Editing a minibinder against 8-oxo-dGTP diphosphatase

Target, 8-oxo-dGTP diphosphatase: MKVIKVVAAIIHEDHKILIAKRNYGEFDGLFEFPGGKVEPGETGEEAIVREIQEEMHVDIAVERFYTNVQYDYPTFHLDMDCYLCHLEDHHLKLDAHSEVKWIDHDDPSIKWCPADTFVINTLIERGF

Starting binder: QSEAEKRRELNRIFNEVLLKVYELEEDPEKTRKIIRKLQEFYLKEPEFLLKNGPEGVTEFLLSQ

Computed backbone of the complex, before any changes:
Amino acid sequence: MKVIKVVAAIIHEDHKILIAKRNYGEFDGLFEFPGGKVEPGETGEEAIVREIQEEMHVDIAVERFYTNVQYDYPTFHLDMDCYLCHLEDHHLKLDAHSEVKWIDHDDPSIKWCPADTFVINTLIERGF
Amino acid sequence: QSEAEKRRELNRIFNEVLLKVYELEEDPEKTRKIIRKLQEFYLKEPEFLLKNGPEGVTEFLLSQ
Repeated sequence: MKVIKVVAAIIHEDHKILIAKRNYGEFDGLFEFPGGKVEPGETGEEAIVREIQEEMHVDIAVERFYTNVQYDYPTFHLDMDCYLCHLEDHHLKLDAHSEVKWIDHDDPSIKWCPADTFVINTLIERGF
Repeated sequence: QSEAEKRRELNRIFNEVLLKVYELEEDPEKTRKIIRKLQEFYLKEPEFLLKNGPEGVTEFLLSQ
């Protein structure tokens, strides 16, 4: 099975985290932690900085690795590293998402992409 | 069925149930409870998902 290495950003500020609603594909309208594929020659940290710049047009700083999610889709295996990050500027422009939200708790109105349901669970277990 | 095949089928069922619950249940609090229960089955009792399939699991969870 093909393995796709992806990275996601857990961007936090003032006890809130940033989540983004997808605007395309099978999971259109569901929320995710923003990110994307690691490109050849990139570290995971380089990839997440690049992805957030491409998707949201902001600079982030990576604080640390947070968690990993492994998830099998029908045609590929997702290997996703999640990094704790903070914004270095606040002028977001959304190219890949229809909206963003800052959440300070596990809001039941948020509909998550399948793999991201496990990321939010880990956040809750660790005190979010 | 190999372990890899079981994992792919399990995740297919999870994804389909998740999307059906989002479609069919309007109450956010109830939706959240159902998804938590789905995750419990996925992590602790995956054979329940495999035995009942996406339609059976959805019907069971929504009947709670």

All structures and binding effects described here were computed, and none was measured.

Variant 1. Arg36Lys+Gln39Asp yielded a binder predicted to grip the target less firmly than the starting design. In the binder's second helix, Lys36 lost the salt bridge that arginine had made with target Asp106, and binder Arg32 traded its own bridge to Asp106 for a backbone hydrogen bond. Asp39 kept hydrogen bonds to target Thr117 and Asn121 but put a charge against Phe118. Either change could explain the decline. The starting design remained the running best.

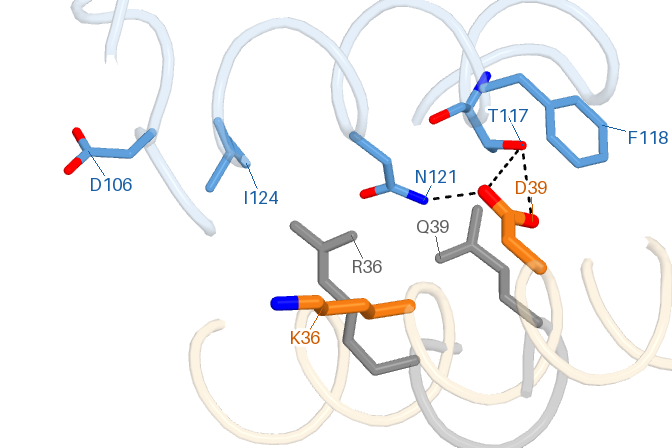
Gln39Asp and Arg36Lys near target Asp106, Thr117, Phe118 and Asn121, with old side chains gray, new ones orange and target residues blue. Throughout, dashed lines are the polar contacts of just the one model drawn; the text counts only contacts that most of the models share.

Variant 2. With Asn11Gly+Arg32Gln made in this binder, predicted binding went up sharply. Asn11, in the first helix, had rested against target Tyr71 and Asp72 and bonded to the Asp72 backbone, whereas glycine hardly reached either. Gln32 replaced the salt bridge to target Asp106 with hydrogen bonds to its side chain and backbone. Binder Phe14 now met target Tyr71, suggesting that removing a side chain let the helix settle closer, though neither edit was tested alone. Both were carried forward.

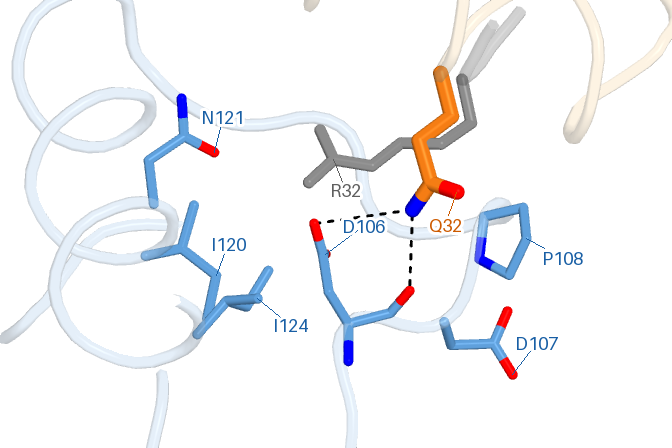
Arg32Gln beside target Asp106, Asp107 and Pro108.

Variant 3. The short version for Arg8His+Arg36Asp: much worse predicted binding. His8 kept arginine's contact with target Met1 and added others with Asp72, Pro74, Phe76 and the Tyr73 backbone. Asp36, however, gave up the salt bridge to target Asp106, and binder Gln32 lost its hold on the same loop. An acid facing an acidic loop plausibly cost more than the histidine could return.

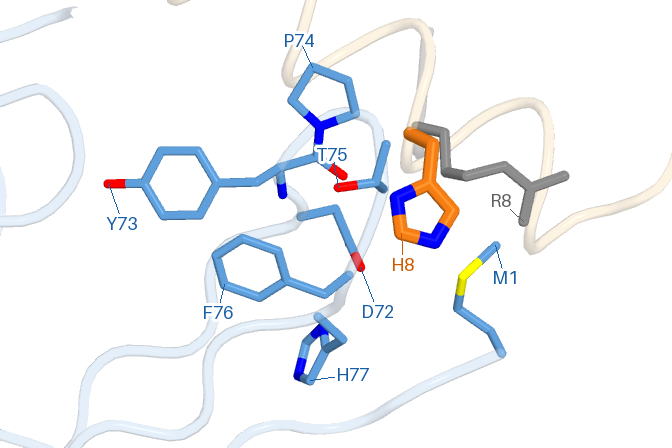
Arg8His among target Met1, Asp72, Tyr73, Pro74 and Phe76.

Variant 4. Judged against the running best, Gly11Ala conferred diminished binding in the prediction. Alanine touched target Tyr71 and Asp72 more fully than glycine had, and its backbone bonded to Tyr71. Since alanine usually suits a helix better than glycine, the loss suggested a space too tight for even a methyl group. Gly11 stayed.

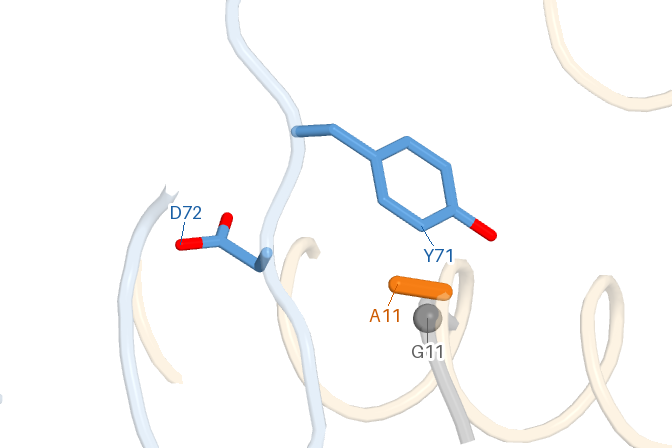
Gly11Ala next to target Tyr71 and Asp72.

Variant 5. Arg7Trp+Tyr22Leu yielded a binder expected to hold the target far less firmly than the running best. Binder Arg7 had formed a salt bridge with target Asp72, while Tyr22 had lain against target Leu30 and Lys111 and hydrogen-bonded to Lys111 and the Trp112 backbone. The variant could not be placed reliably, so its contacts were unknown. Tryptophan lacks the charge, and leucine lacks the ring and hydroxyl, so either edit could have been responsible.

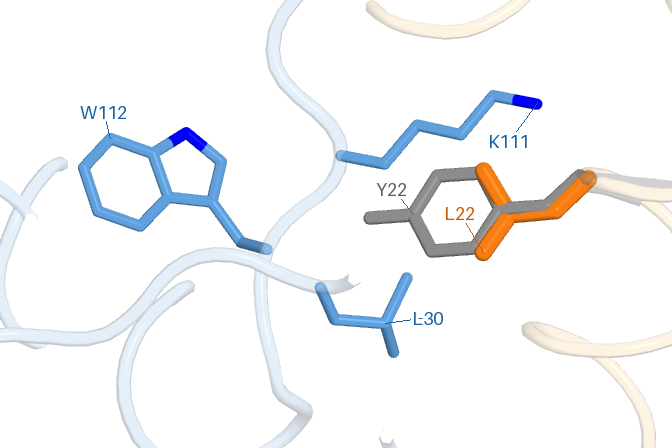
Tyr22Leu near target Leu30, Lys111 and Trp112, with the variant laid onto the earlier design's pose.

Variant 6. When Arg7Tyr+Asn15Trp was made, computed binding fell steeply. Tyr7 only grazed target Asp72, and the salt bridge was gone. Trp15 lost asparagine's hydrogen bond to target Tyr71 and spread onto Glu26, Phe27 and Pro74, while binder Leu19 came off target Phe27. The large ring may have crowded this part of the interface, but its effect could not be separated from that of the lost charge pair.

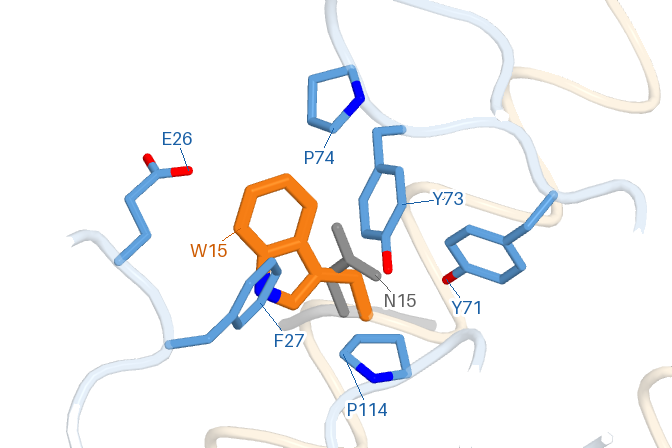
Asn15Trp among target Glu26, Phe27, Tyr71, Tyr73 and Pro114.

Variant 7. In short, for Gln39Ile, better binding was predicted. Glutamine had hydrogen-bonded to target Thr117 and Asn121. Isoleucine gave up those bonds and simply nestled against Thr117, Phe118 and Asn121, and binder Leu18 also reached target Thr117. This face of the target helix apparently preferred a compact nonpolar partner, perhaps because an amide must shed water to make its bonds. The edit joined the running best.

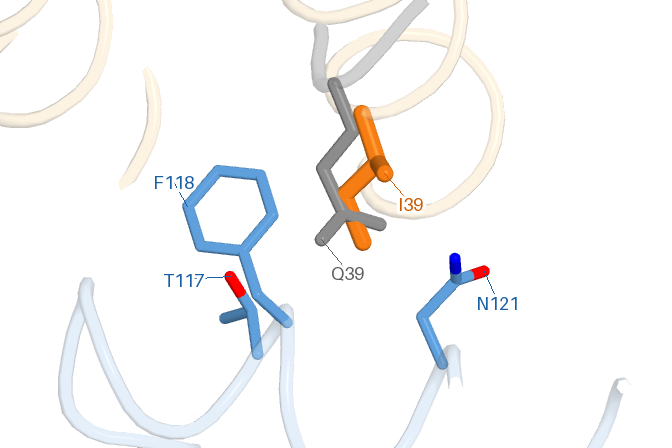
Gln39Ile against target Thr117, Phe118 and Asn121.

Variant 8. Set against the running best, Arg8Asn+Leu18Arg conferred greatly diminished predicted binding. Binder Arg8 had touched target Met1 and Asp72, and Leu18 had covered target Pro114 and Thr117. No dependable bound arrangement emerged for the variant. A long, charged side chain on that largely nonpolar patch seemed a likely problem, although this pair alone could not establish it.

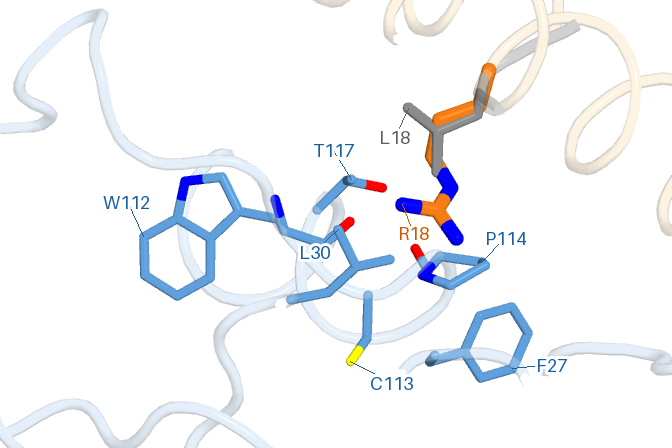
Leu18Arg near target Trp112, Pro114 and Thr117, with the variant superimposed on the earlier design's pose.

Variant 9. Gly11Pro+Gln32Met gave a binder whose modelled grip was much weaker than that of the running best. Pro11 kept the backbone bond to target Tyr71 but added bulk against Tyr71 and Asp72, and proline also tends to distort helices. Met32 lay against target Asp106 and Pro108 without glutamine's hydrogen bonds. Both edits may have contributed.

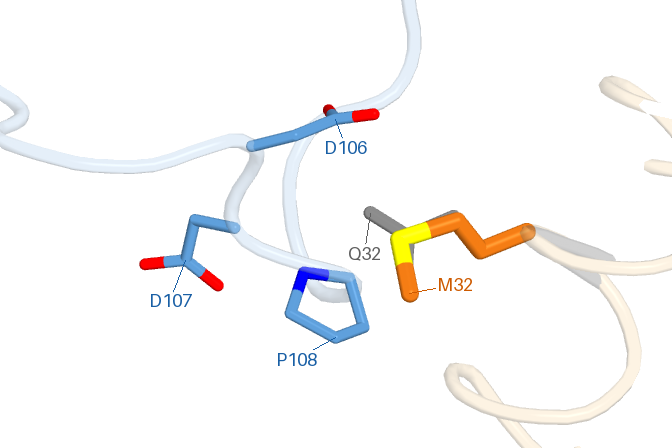
Gln32Met beside target Asp106, Asp107 and Pro108.

Variant 10. With Gly11Ser+Gln32Glu in the binder, predicted binding went down by a wide margin. Serine added contacts with target Tyr71 and Asp72, including a bond to the Asp72 backbone, much like the original asparagine. Glu32 replaced glutamine's hydrogen bonds with a negative charge close to target Asp106. Repulsion there and renewed crowding at binder position 11 were both reasonable explanations.

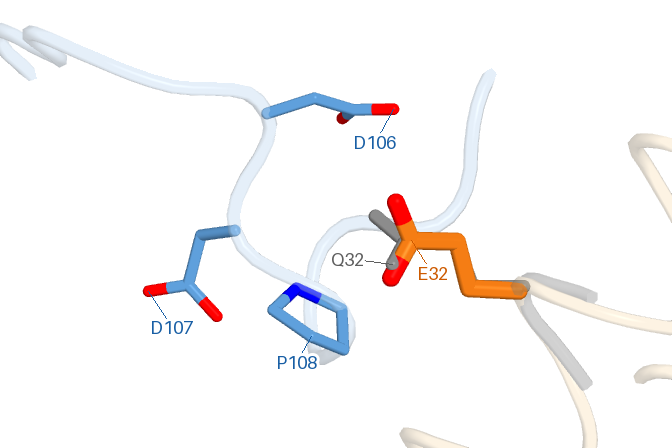
Gln32Glu near target Asp106, Asp107 and Pro108.

Variant 11. The short version for Phe14Arg: binding was expected to be far worse. The binder's phenylalanine had sat among target Tyr71, Pro114 and Phe118. Arginine still touched both aromatic rings and made hydrogen bonds to Tyr71, Thr117 and the Pro114 backbone, but binder Leu18 lost target Thr117. The new bonds probably did not repay the cost of burying a charge in a hydrophobic pocket.

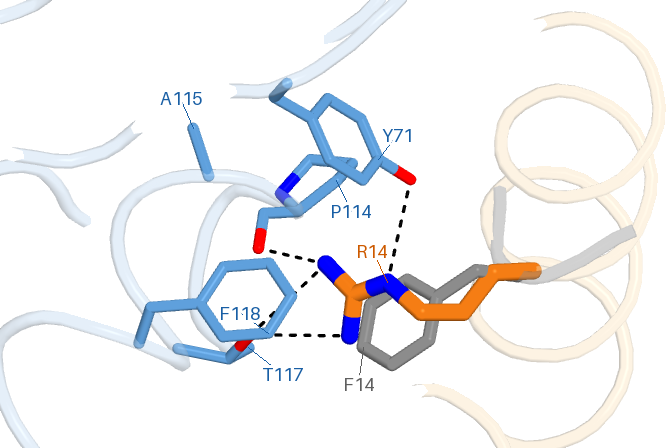
Phe14Arg among target Tyr71, Pro114, Thr117 and Phe118.

Variant 12. Judged against the running best, Gln32Asn+Leu43Ile conferred essentially no change in predicted binding. The shorter Asn32 kept target Pro108 but no longer bonded to Asp106, and Ile43 met target Phe118 as leucine had. Binder Arg36 switched from target Asp106 to Asn121, and binder Ile35 gained target Thr117. Gains may have offset losses, or the Asp106 bonds may have been dispensable. Neither edit was kept.

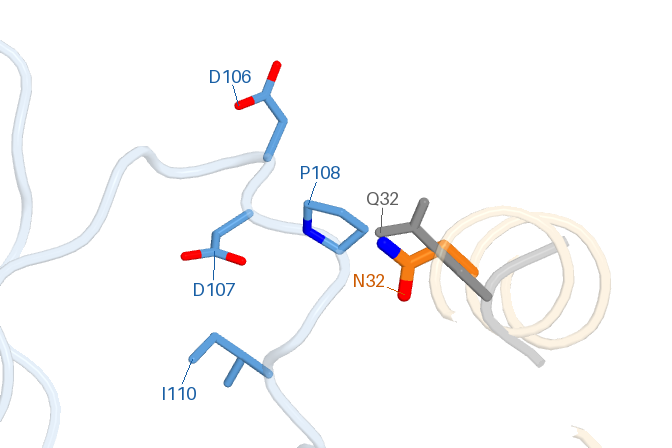
Gln32Asn near target Asp106, Pro108 and Ile110.

Variant 13. Asn15Ala+Ile35Val yielded a binder predicted to grip more firmly than the running best. Ala15 gave up asparagine's hydrogen bond and packing with target Tyr71, retaining only Pro114. Val35, like isoleucine before it, just brushed target Thr117. Binder Phe14 gained contact with that threonine, so the smaller side chains may have let its ring seat better. Their separate effects were unknown, and both edits were carried forward.

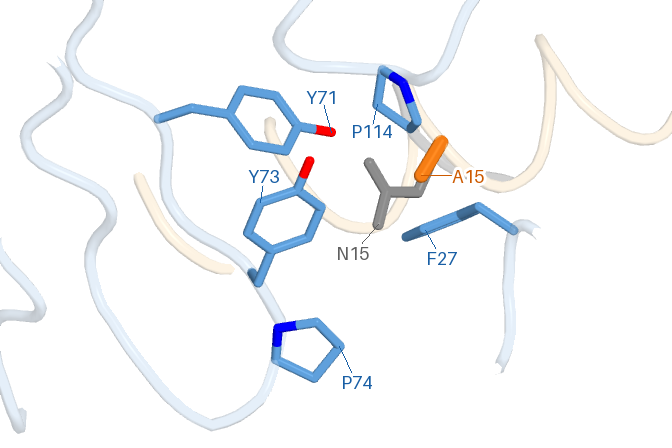
Asn15Ala near target Phe27, Tyr71, Tyr73 and Pro114.

Variant 14. Once Phe14Ile+Leu43Gln was made, computed binding dropped heavily. Where phenylalanine had spanned target Tyr71, Pro114, Thr117 and Phe118, Ile14 reached only Tyr71. The polar Gln43 left target Phe118 and scarcely met Asn121, and binder Tyr42 lost target Tyr71. Both edits removed nonpolar cover from Phe118, a plausible source of the decline.

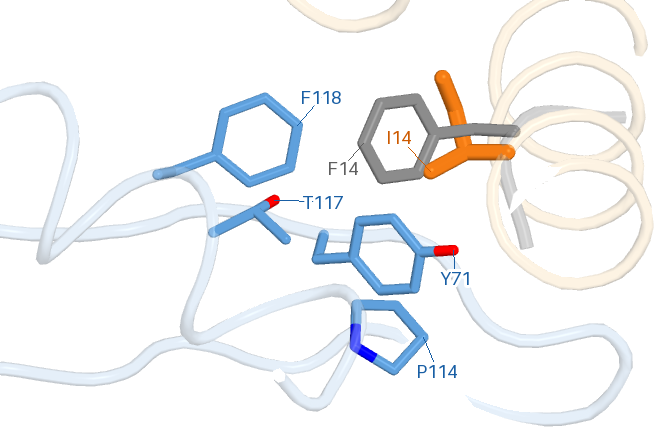
Phe14Ile among target Tyr71, Pro114, Thr117 and Phe118.

Variant 15. In brief, for Leu18Arg+Glu29Arg, the prediction was much worse binding. Binder Leu18 had rested on target Pro114 and Thr117, and Glu29 on target Pro108. The variant's placement was too uncertain for new contacts to be read. Leu18Arg had now fared badly with two different partner edits, which pointed toward it and left the effect of Glu29Arg open.

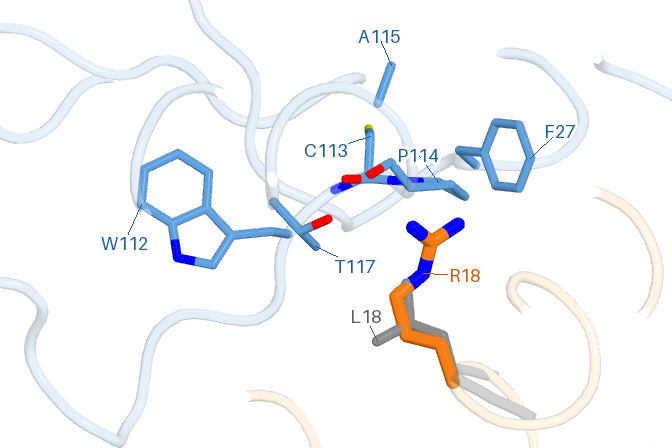
Leu18Arg near target Cys113, Pro114 and Thr117, with the variant overlaid on the earlier design's pose.

Variant 16. Compared with the running best, Phe14Ile+Leu19Val conferred much poorer modelled binding. Ile14 again held only target Tyr71, and Val19 lost leucine's contact with target Phe27. Binder Ala15, Tyr42 and Leu43 also came away from target Pro114, Tyr71 and Phe118, respectively. These shorter, beta-branched side chains seemed to lack the reach and shape to fill the interface, despite being nonpolar.

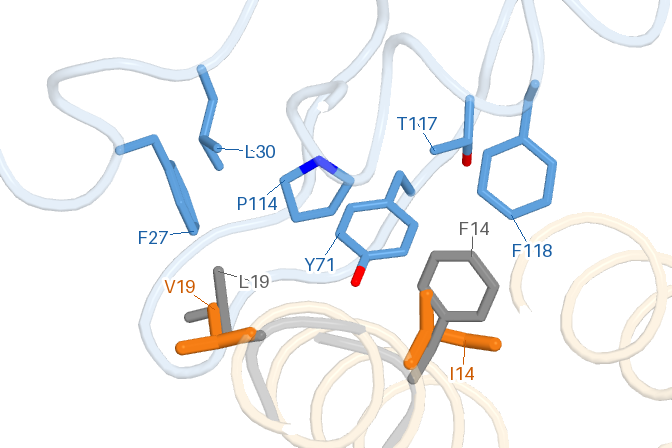
Phe14Ile and Leu19Val with target Phe27, Leu30, Tyr71, Pro114 and Phe118.

Variant 17. Arg8Lys yielded a binder expected to grip about as firmly as the running best. Lysine kept the contact with target Met1 and exchanged the one with Asp72 for a hydrogen bond to the Pro74 backbone. Either long, positive side chain appeared to serve at this end of the first helix. Arg8 was retained.

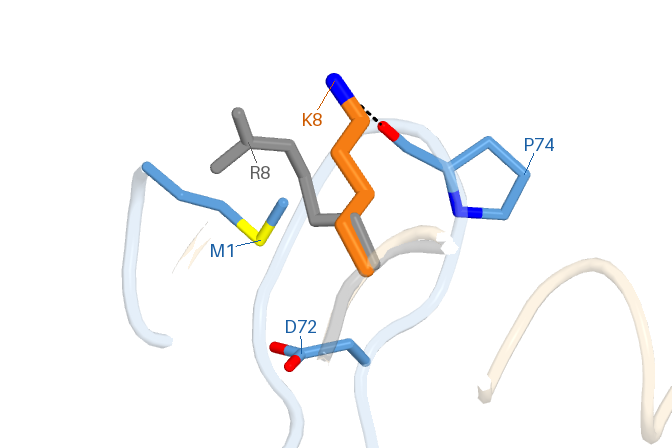
Arg8Lys beside target Met1, Asp72 and Pro74.

Variant 18. When Leu18Arg was made alone, predicted binding went far down. Leucine's fit against target Pro114 and Thr117 again gave way to a complex that could not be modelled with confidence. This edit was therefore sufficient for a large loss like those in variants 8 and 15, presumably because the site could not accommodate arginine's length and charge.

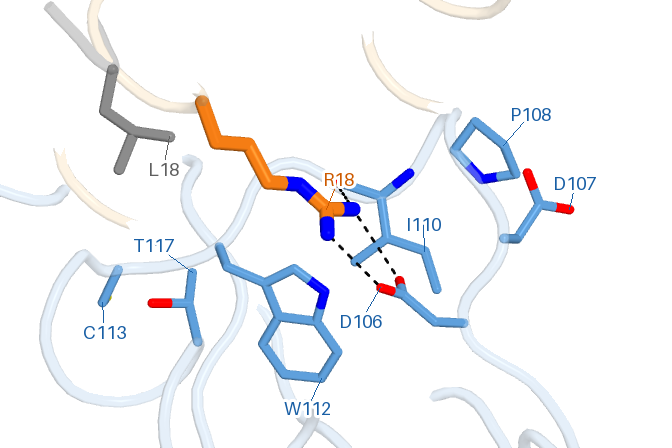
Leu18Arg with target Asp106, Pro108, Trp112, Cys113 and Thr117.

Variant 19. Judged against the running best, Tyr22Leu+Gln32Leu conferred severely diminished predicted binding. The edits removed the tyrosine that had joined target Leu30, Lys111 and Trp112, and the amide that had bonded to the target's Asp106 backbone. As in variant 5, which shared Tyr22Leu, no trustworthy placement was found. That implicated the loss of the tyrosine, although this edit was never isolated.

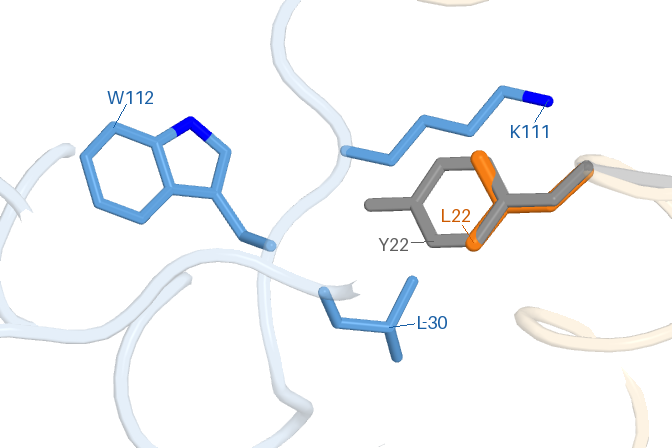
Tyr22Leu beside target Leu30, Lys111 and Trp112, with the variant laid onto the earlier design's pose.

The overall best was variant 13, which carried Asn11Gly+Asn15Ala+Arg32Gln+Ile35Val+Gln39Ile. It was predicted to bind far better than the starting design, and its interface was modelled with confidence.

Final binder: QSEAEKRRELGRIFAEVLLKVYELEEDPEKTQKIVRKLIEFYLKEPEFLLKNGPEGVTEFLLSQ

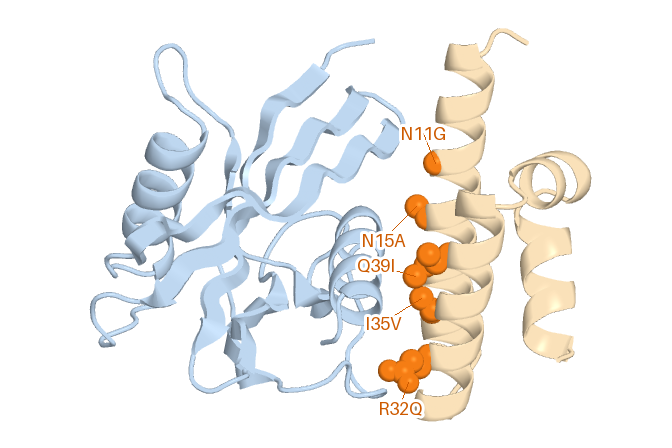
The whole final complex, with the target pale blue, the binder pale orange and side chains that differ from the start as orange spheres.

The predictions favored a nonpolar core over target Tyr71, Pro114, Thr117 and Phe118. On the binder, that meant an aromatic ring at position 14, leucine at 18 and isoleucine at 39, supported by Tyr42 and by leucine or isoleucine at 43. Beside this core they favored small binder residues: glycine at 11, and alanine at 15 together with valine at 35. Binder Leu19 and Tyr22 extended the interface over target Phe27, Leu30, Lys111 and Trp112, though the evidence for keeping them came from paired edits.

Around the edges, the favored binder had Arg7 facing target Asp72, Arg36 facing target Asp106, a neutral amide at 32, and arginine or lysine at 8. The predictions argued against arginine at binder positions 14 and 18 and added bulk at 11. Less directly, they disfavored a large ring at 15, isoleucine at 14, leucine at 22 and acids near target Asp106. Extra contacts and hydrogen bonds often accompanied poorer predicted binding, and a close, uncrowded nonpolar fit appeared to be the better guide.